# Helical minibinders against a C-type lysozyme inhibitor domain

A loop tyrosine is the landmark of this site on a C-type lysozyme inhibitor domain-containing protein from Desulfuromonadales. Nearby lie small loop residues and strands bearing basic and aromatic side chains.

Target sequence: MKTWQIFAAVLLSATLSVGNAQADTRGVKRFACIEMRWLVPDGSETVSIEFVQRGESFARLTISPQERFRQFNFSTDAILAEGRMRLHLDKEQNKGILNLDSLSYRCYGPAEQAFSGPLMEFDLPVKP

Starting minibinder, 82 residues: SEQDFINEVLAHISDIVYEAIKMIKSGKLTSPEAIREFVYREVREYLREEQGLNDEQIEEILNKIEEFLESNIEYLVKILNQ

Backbone model:
Amino acid sequence: MKTWQIFAAVLLSATLSVGNAQADTRGVKRFACIEMRWLVPDGSETVSIEFVQRGESFARLTISPQERFRQFNFSTDAILAEGRMRLHLDKEQNKGILNLDSLSYRCYGPAEQAFSGPLMEFDLPVKP
Amino acid sequence: SEQDFINEVLAHISDIVYEAIKMIKSGKLTSPEAIREFVYREVREYLREEQGLNDEQIEEILNKIEEFLESNIEYLVKILNQ
Repeated sequence: MKTWQIFAAVLLSATLSVGNAQADTRGVKRFACIEMRWLVPDGSETVSIEFVQRGESFARLTISPQERFRQFNFSTDAILAEGRMRLHLDKEQNKGILNLDSLSYRCYGPAEQAFSGPLMEFDLPVKP
Repeated sequence: SEQDFINEVLAHISDIVYEAIKMIKSGKLTSPEAIREFVYREVREYLREEQGLNDEQIEEILNKIEEFLESNIEYLVKILNQ
């Protein structure tokens, strides 16, 4: 592998990662055995959310300015995840804020856990 | 925040539970007592070695998450008994 190709691959990966990381907003949060992943593509106001267990997606949903509230109730043999999400648009600061208004979940056993709070924020593509 | 720290601990416990399931199915954990000892040992080791907590802090965390821990141990015992 030539030095230029290594450097270009690193720059392309860093550029794609920086571009995707800065232009695309990504994140992850774990809730016991449940991994919640989100993505806001560059120039988008729509958030894609994926629920993952051990590398396997078991549910997906989207939330957008046109549908700012999403209720969900996902279950598998080992998992329960129930809750509500809200997308708040702060047009004065030009921010979208994804909030988990409620989450009730359990993994493997019957004990339920709870979470609520902001998950992430991102820049809106259009300024006021 | 305390909520974020507890969430991280619960995530690691879920990884420990998965390892315990594999050990039960392979015959390496064969009793409810062995399961309980394994889970608590691994959680304490995580809190001490990875999170840098002392014994008093560890016991405080274990008390806060006792319901989750015992629920998962009960599940593991059910796996043991099929």

Binder helix 1 ran from the target's F115, past R30 and A32, to that tyrosine, Y108, while helix 3 lay along the target's loop from Y108 to A111. Nothing was measured in the laboratory: the structures were predicted, and each effect was judged from a model's score for the interface. Every variant was compared with the template, the best design up to that point. All edits refer to the binder.

## 1. N7F

N7, in helix 1, only grazed the target's K29, R30, F31, Y105 and F115. Phenylalanine here was predicted to impair binding greatly. The model could no longer place the binder with confidence, perhaps because a large apolar ring fitted poorly in this partly polar space.

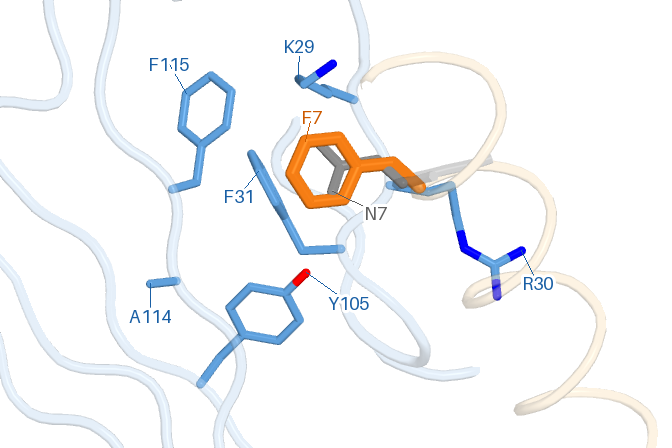
N7F near target Y105 and F115, with the old side chain in gray, the new in orange and target residues in blue. These views use one predicted model apiece and draw its polar contacts as dashes; some don't hold up in repeat predictions, and the text doesn't count them.

## 2. A11Y/D15Q/E74D

In helix 1, A11 packed against target R30 and shared a backbone hydrogen bond with it, while D15 formed a salt bridge to the same arginine. E74, in helix 3, had no lasting contact. The variant was far inferior by the score and had no reliable pose. Crowding by tyrosine and removal of the acid could each have disturbed the hold on R30.

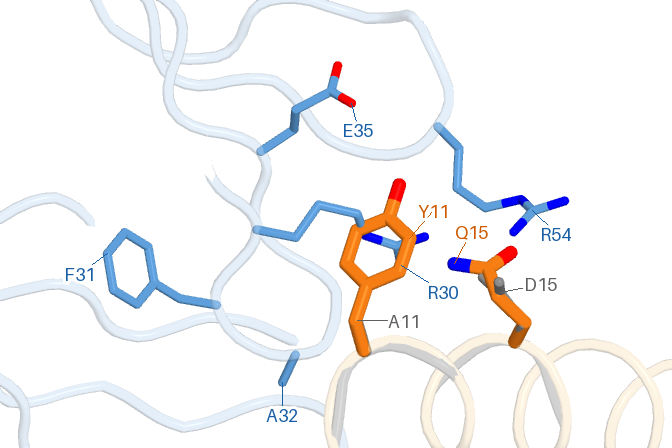
A11Y and D15Q near target R30, A32 and R54, laid onto the template's pose.

## 3. Q3A/A11G/D15E

Q3, early in helix 1, rested on target F115, and A11 and D15 held R30. These edits together were predicted to impair binding. A3 lost contact, G11 merely brushed A32, and E15 paired with R54 instead of R30. Binder S14 also stopped packing on A32. The combined loss of packing and of the R30 contacts probably outweighed the new salt bridge.

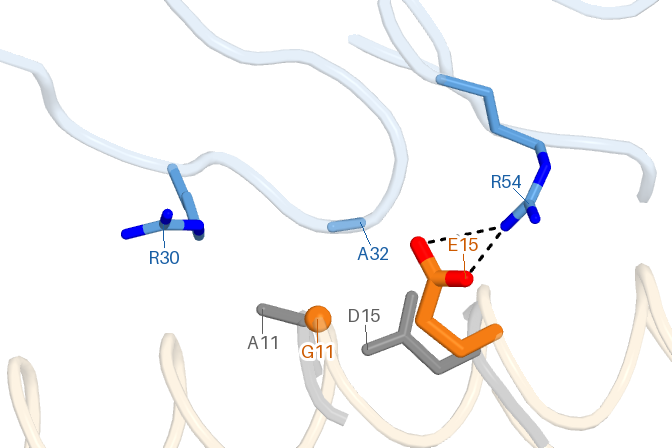
D15E and A11G beside target R30, A32 and R54.

## 4. N72S

N72, in helix 3, lightly touched target C107 and Y108. Serine was inferior by the score and left the pose uncertain. Such faint contacts did not explain the loss, although the longer amide may reach loop backbone that serine cannot.

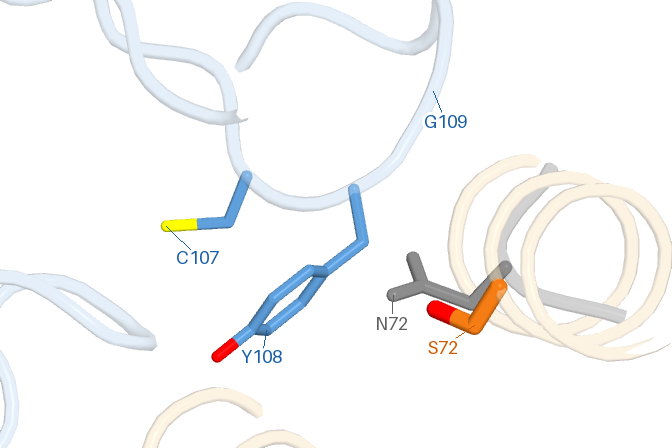
N72S beside target C107, Y108 and G109.

## 5. S71I/N72L

S71, next to N72 in helix 3, packed on target P110 and A111 and hydrogen-bonded to the A111 backbone. Replacing both residues was predicted to impair binding severely, and no dependable pose emerged. Neither new side chain can form hydrogen bonds, a likely handicap against exposed loop backbone.

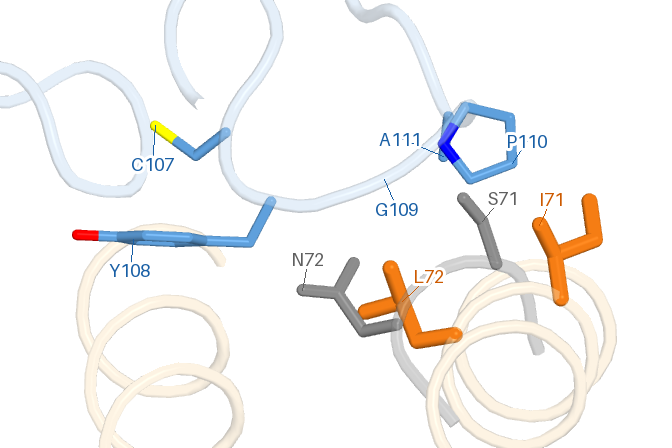
S71I and N72L along the target's residues C107 to A111.

## 6. F68M

The ring of F68, in helix 3, lay against target A32 and Q113. By the score, methionine was far inferior, and the binder's placement became uncertain. Since both residues are hydrophobic, the flat, rigid shape of the ring probably mattered.

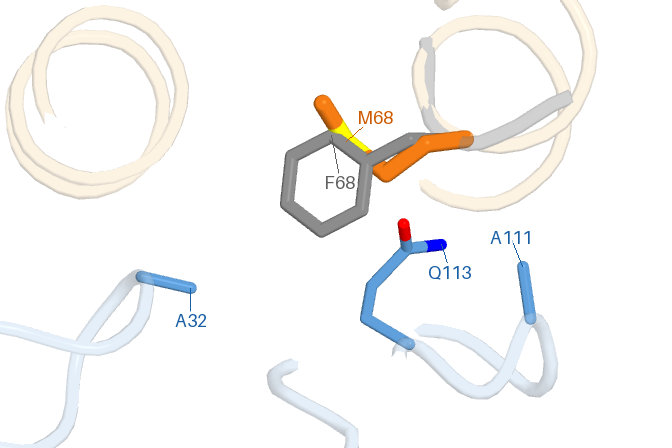
F68M near target A32, A111 and Q113, laid onto the template's pose.

## 7. Q3R/L10I/D15Q

In helix 1, Q3 touched target F115, L10 packed on A32 and Q113, and D15 paired with R30. A large impairment of binding was predicted, with no credible pose. Adding a positive charge and removing a negative one may have suited this basic surface poorly, though the branched isoleucine could also have contributed.

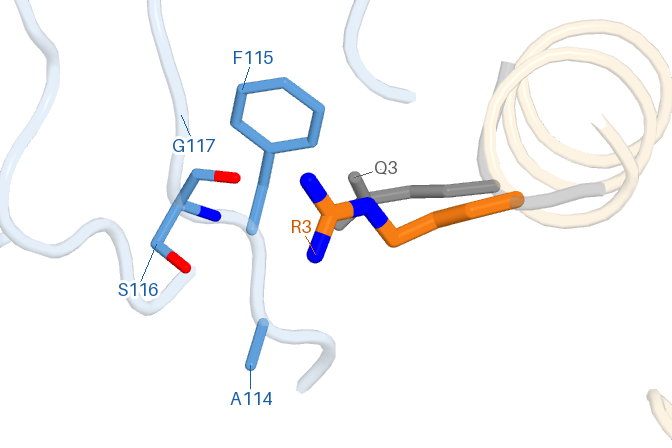
Q3R near target A114, F115 and S116, laid onto the template's pose.

## 8. Q3F

Only Q3, which packed on target F115, was changed. Phenylalanine was predicted to improve binding, and this variant became the template. F3 kept the contact, and binder N7 gained a hydrogen bond to the R30 backbone. Packing between two aromatic rings may have steadied this end of helix 1.

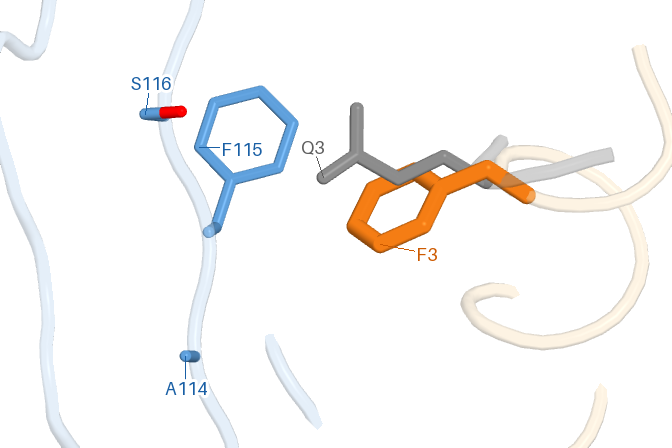
Q3F beside target A114, F115 and S116.

## 9. N7H

In this template, N7 hydrogen-bonded to the backbone of target R30. Histidine proved far inferior by the score. H7 gave up that bond, formed one to Y105, and packed on Y105 and F115. The added contacts did not explain the decline, but losing the backbone bond or competing with binder F3 for F115 might.

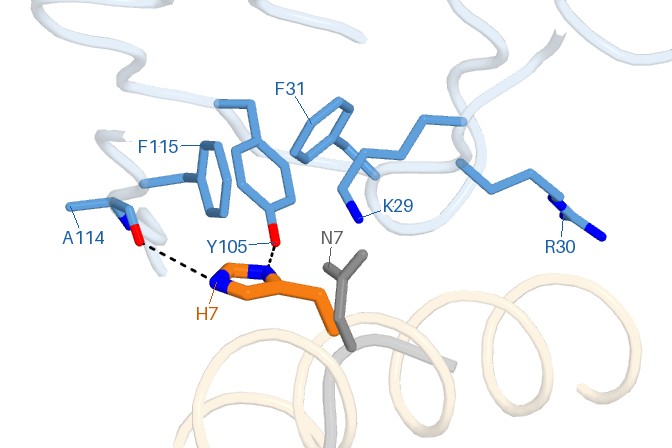
N7H among target R30, Y105 and F115.

## 10. F3Q/E42K/E67R

F3 packed on target F115, E42 in helix 2 made no stable contact, and E67 in helix 3 just reached A111. The variant was superior by the score and replaced the template.

The restored Q3 still lay on F115, and K42 stayed clear of the target. R67 packed on A111 and hydrogen-bonded to the E112 backbone. Binder N72 gained a bond to the Y108 backbone, while N7 lost its bond to R30. Relative to the start, only E42K/E67R remained, so that pair was beneficial, plausibly through arginine's reach to the loop, although neither edit was tested alone.

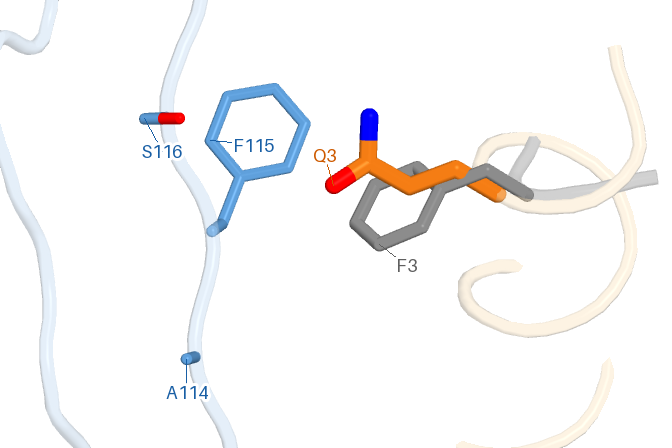
F3Q beside target A114, F115 and S116.

## 11. N7H/T30R

N7 was again only skimming the target's strands, and binder T30, in a loop, had no persistent contact. The pair was predicted to impair binding. H7 packed on Y105 and F115 and hydrogen-bonded to Y105 and the A114 backbone; the new arginine found no partner. Binder Q3 gained a bond to the S116 backbone, but N72 lost its bonds to the C107 and Y108 backbone, suggesting that gains at one end came at the other's expense.

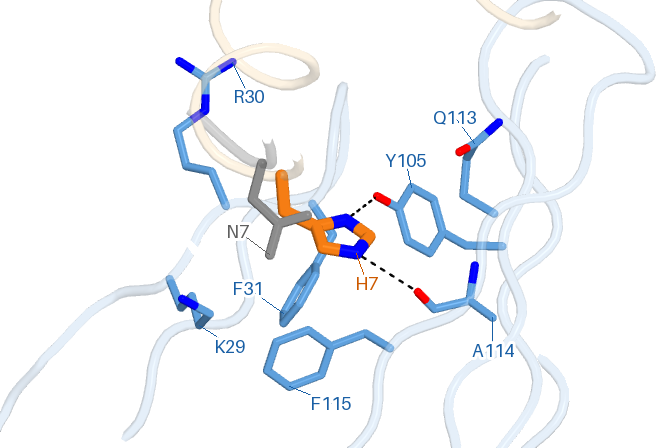
N7H near target Y105, A114 and F115.

## 12. N7H/I61M/N63R

The lightly engaged N7 was changed with I61 and N63, two helix 3 residues lacking steady target contacts. This variant was inferior by the score. H7 again engaged Y105, A114 and F115, while M61 and R63 remained unengaged. Binder N72 lost its bond to the Y108 backbone, a possible cause.

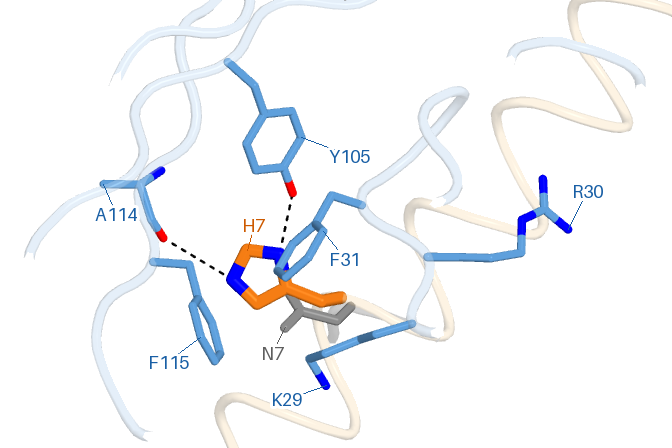
N7H with target R30, Y105, A114 and F115.

## 13. N7H/R36K/N63R

Here the edit to N7 accompanied changes at R36, in helix 2, and N63, neither of which held the target. The prediction was for impaired binding. H7 made the same contacts, K36 and R63 made no lasting ones, and N72's bond to Y108 disappeared again. The recurring pattern pointed toward the shared histidine without isolating it.

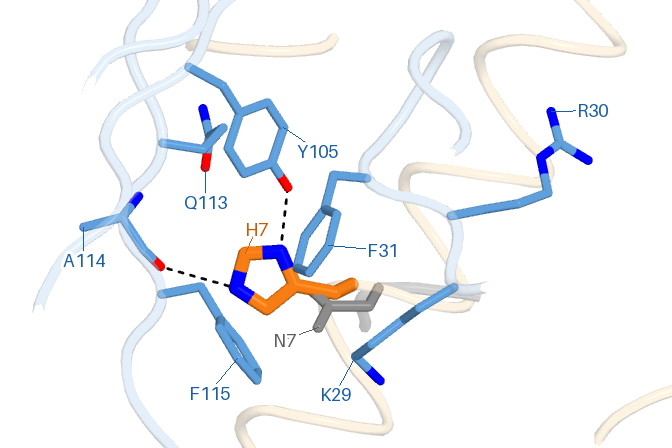
N7H beside target Y105, Q113, A114 and F115.

## 14. N7H/I13A

N7 was edited together with I13, a helix 1 residue with no regular target contact. The combination was predicted to improve binding and was carried forward as the template.

H7 engaged Y105, A114 and F115 as before, and A13 stayed out of contact. Binder S14 gained hydrogen bonds to R30 and the A32 backbone, and Q3 gained one to the S116 backbone. L10 left A32, and N72 again lost its Y108 bond, so that loss alone could not account for the preceding declines. The smaller alanine may have let helix 1 settle differently against the target.

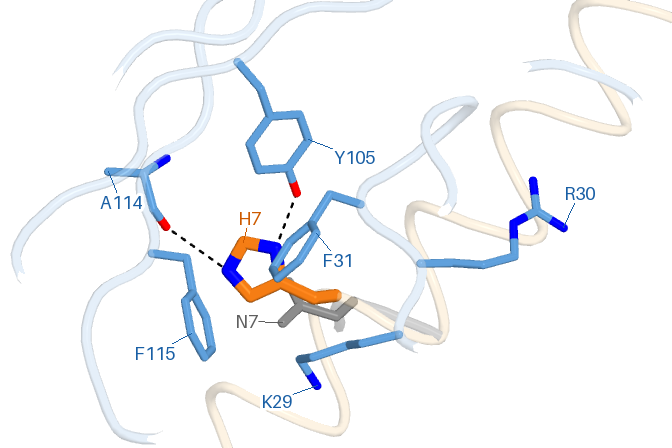
N7H among target K29, R30, Y105, A114 and F115.

## 15. H7N/A11S/N72M

H7 contacted target Y105, A114 and F115, A11 sat against R30, and N72 hydrogen-bonded to the backbone of C107 and G109. The score placed this variant far below the template.

N7 bonded to the R30 backbone, and S11 kept the R30 contacts while adding packing and a backbone bond at A32. M72 only grazed Y108. Binder F68 and S71 gained loop contacts, but Q3 lost F115 and S116, and D4 lost its salt bridge to K29. Methionine's inability to replace the amide's bonds was a plausible cause, consistent with the other edits at position 72, though it was not isolated.

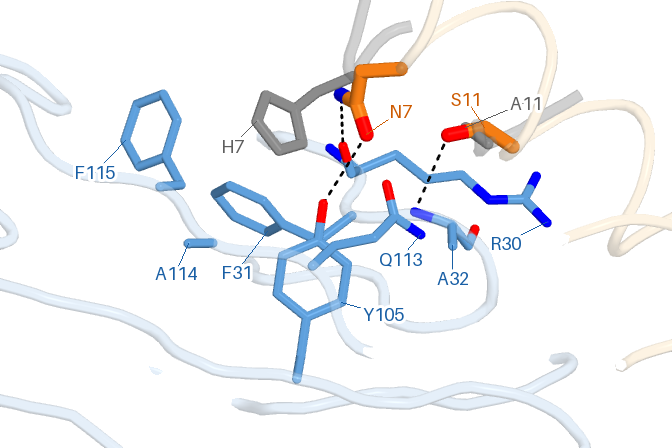
H7N and A11S near target R30, A32, Y105 and F115.

## 16. H7N

H7, with its contacts to target Y105, A114 and F115, was reverted alone. Predicted binding was essentially unchanged, and the template was kept. N7 touched the strands only lightly, and binder L10 regained A32. Because this variant retained I13A, the gain in variant 14 appeared to come mainly from the alanine, despite histidine's many contacts.

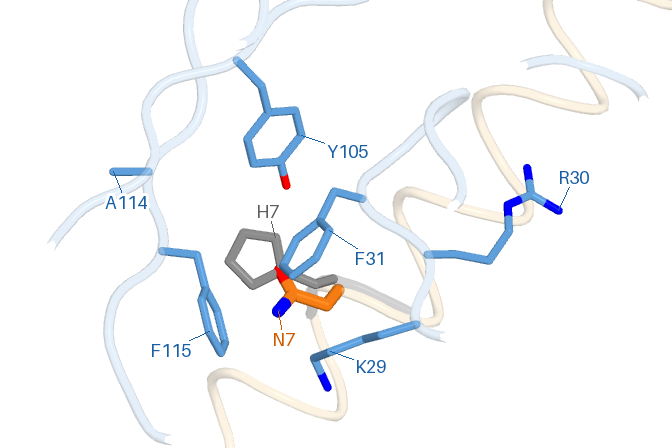
H7N beside target R30, Y105, A114 and F115.

## 17. H7N/V17T

The same reversion was paired with an edit to V17, which packed on target Y108 from helix 1. The result was inferior by the score. N7 made only faint contacts, T17 still packed on Y108, and L10 regained A32, but Q3 lost its S116 bond and S14 its bonds to R30 and A32. As H7N alone had been neutral, threonine was the likely cause: its hydroxyl replaces a methyl group better suited to an aromatic face.

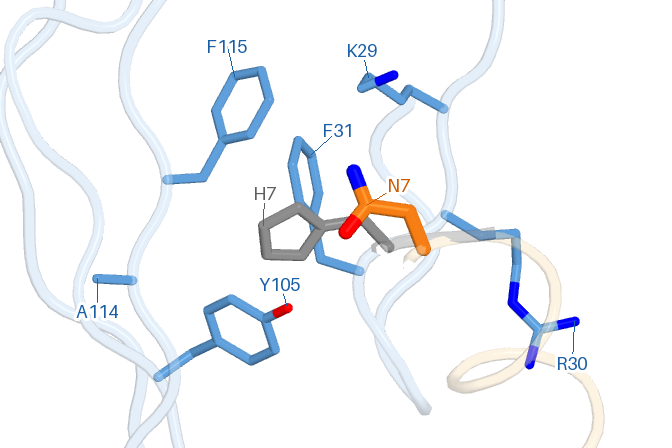
H7N near target K29, R30, Y105 and F115.

## 18. D4T/L10F/I21Y

Along helix 1, D4 formed a salt bridge with target K29, L10 packed on Q113, and I21 lay on Y108. The edits were predicted to impair binding sharply, and the model found no settled pose. The lost charge pair or crowding by either new ring could have been responsible.

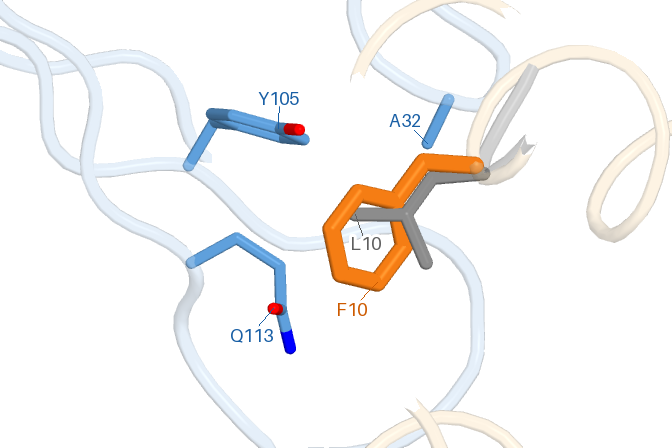
L10F near target A32, Y105 and Q113, laid onto the template's pose.

## What the predictions favor

Variant 14 was the best overall. It differed from the start by N7H/I13A/E42K/E67R, was far superior to it by the score, and had a confidently predicted interface.

Final sequence: SEQDFIHEVLAHASDIVYEAIKMIKSGKLTSPEAIREFVYRKVREYLREEQGLNDEQIEEILNKIERFLESNIEYLVKILNQ

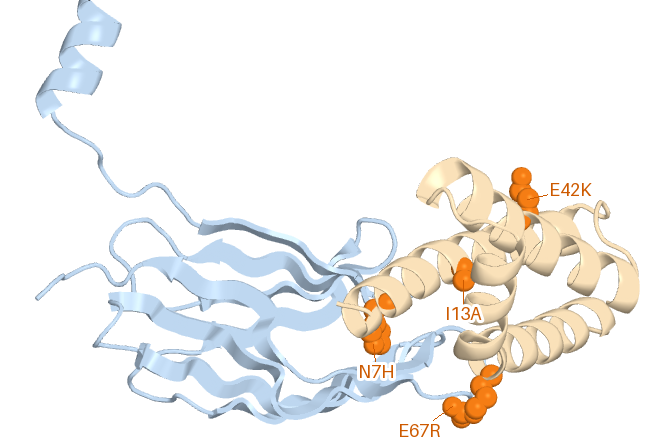
The final complex, with the target in pale blue, the binder in pale orange and side chains that differ from the start as orange spheres.

The predictions favored apolar packing around the target's Y108, supplied by binder V17, I21 and Y75, and the aromatic F68 over A32 and Q113, with L10 alongside. The target's exposed backbone was met by compact polar residues: S14 at A32 and C33, S71 at A111, and N72 at C107 and G109. Acidic D4 and D15 paired with K29 and R30, with the small A11 close against R30, although these three were only changed in combinations.

Glutamine and phenylalanine both served at position 3, against target F115. Position 7 accepted asparagine or, in the final background, histidine. Alanine at 13 and the K42/R67 pair were favored despite making no steady target contact in the final model.

The predictions argued against phenylalanine at 7, methionine at 68, a polar residue at 17 and replacing the amide at 72. Less directly, they discouraged bulkier side chains at 10, 11, 21 and 71, and removing the acids that face the target's basic residues.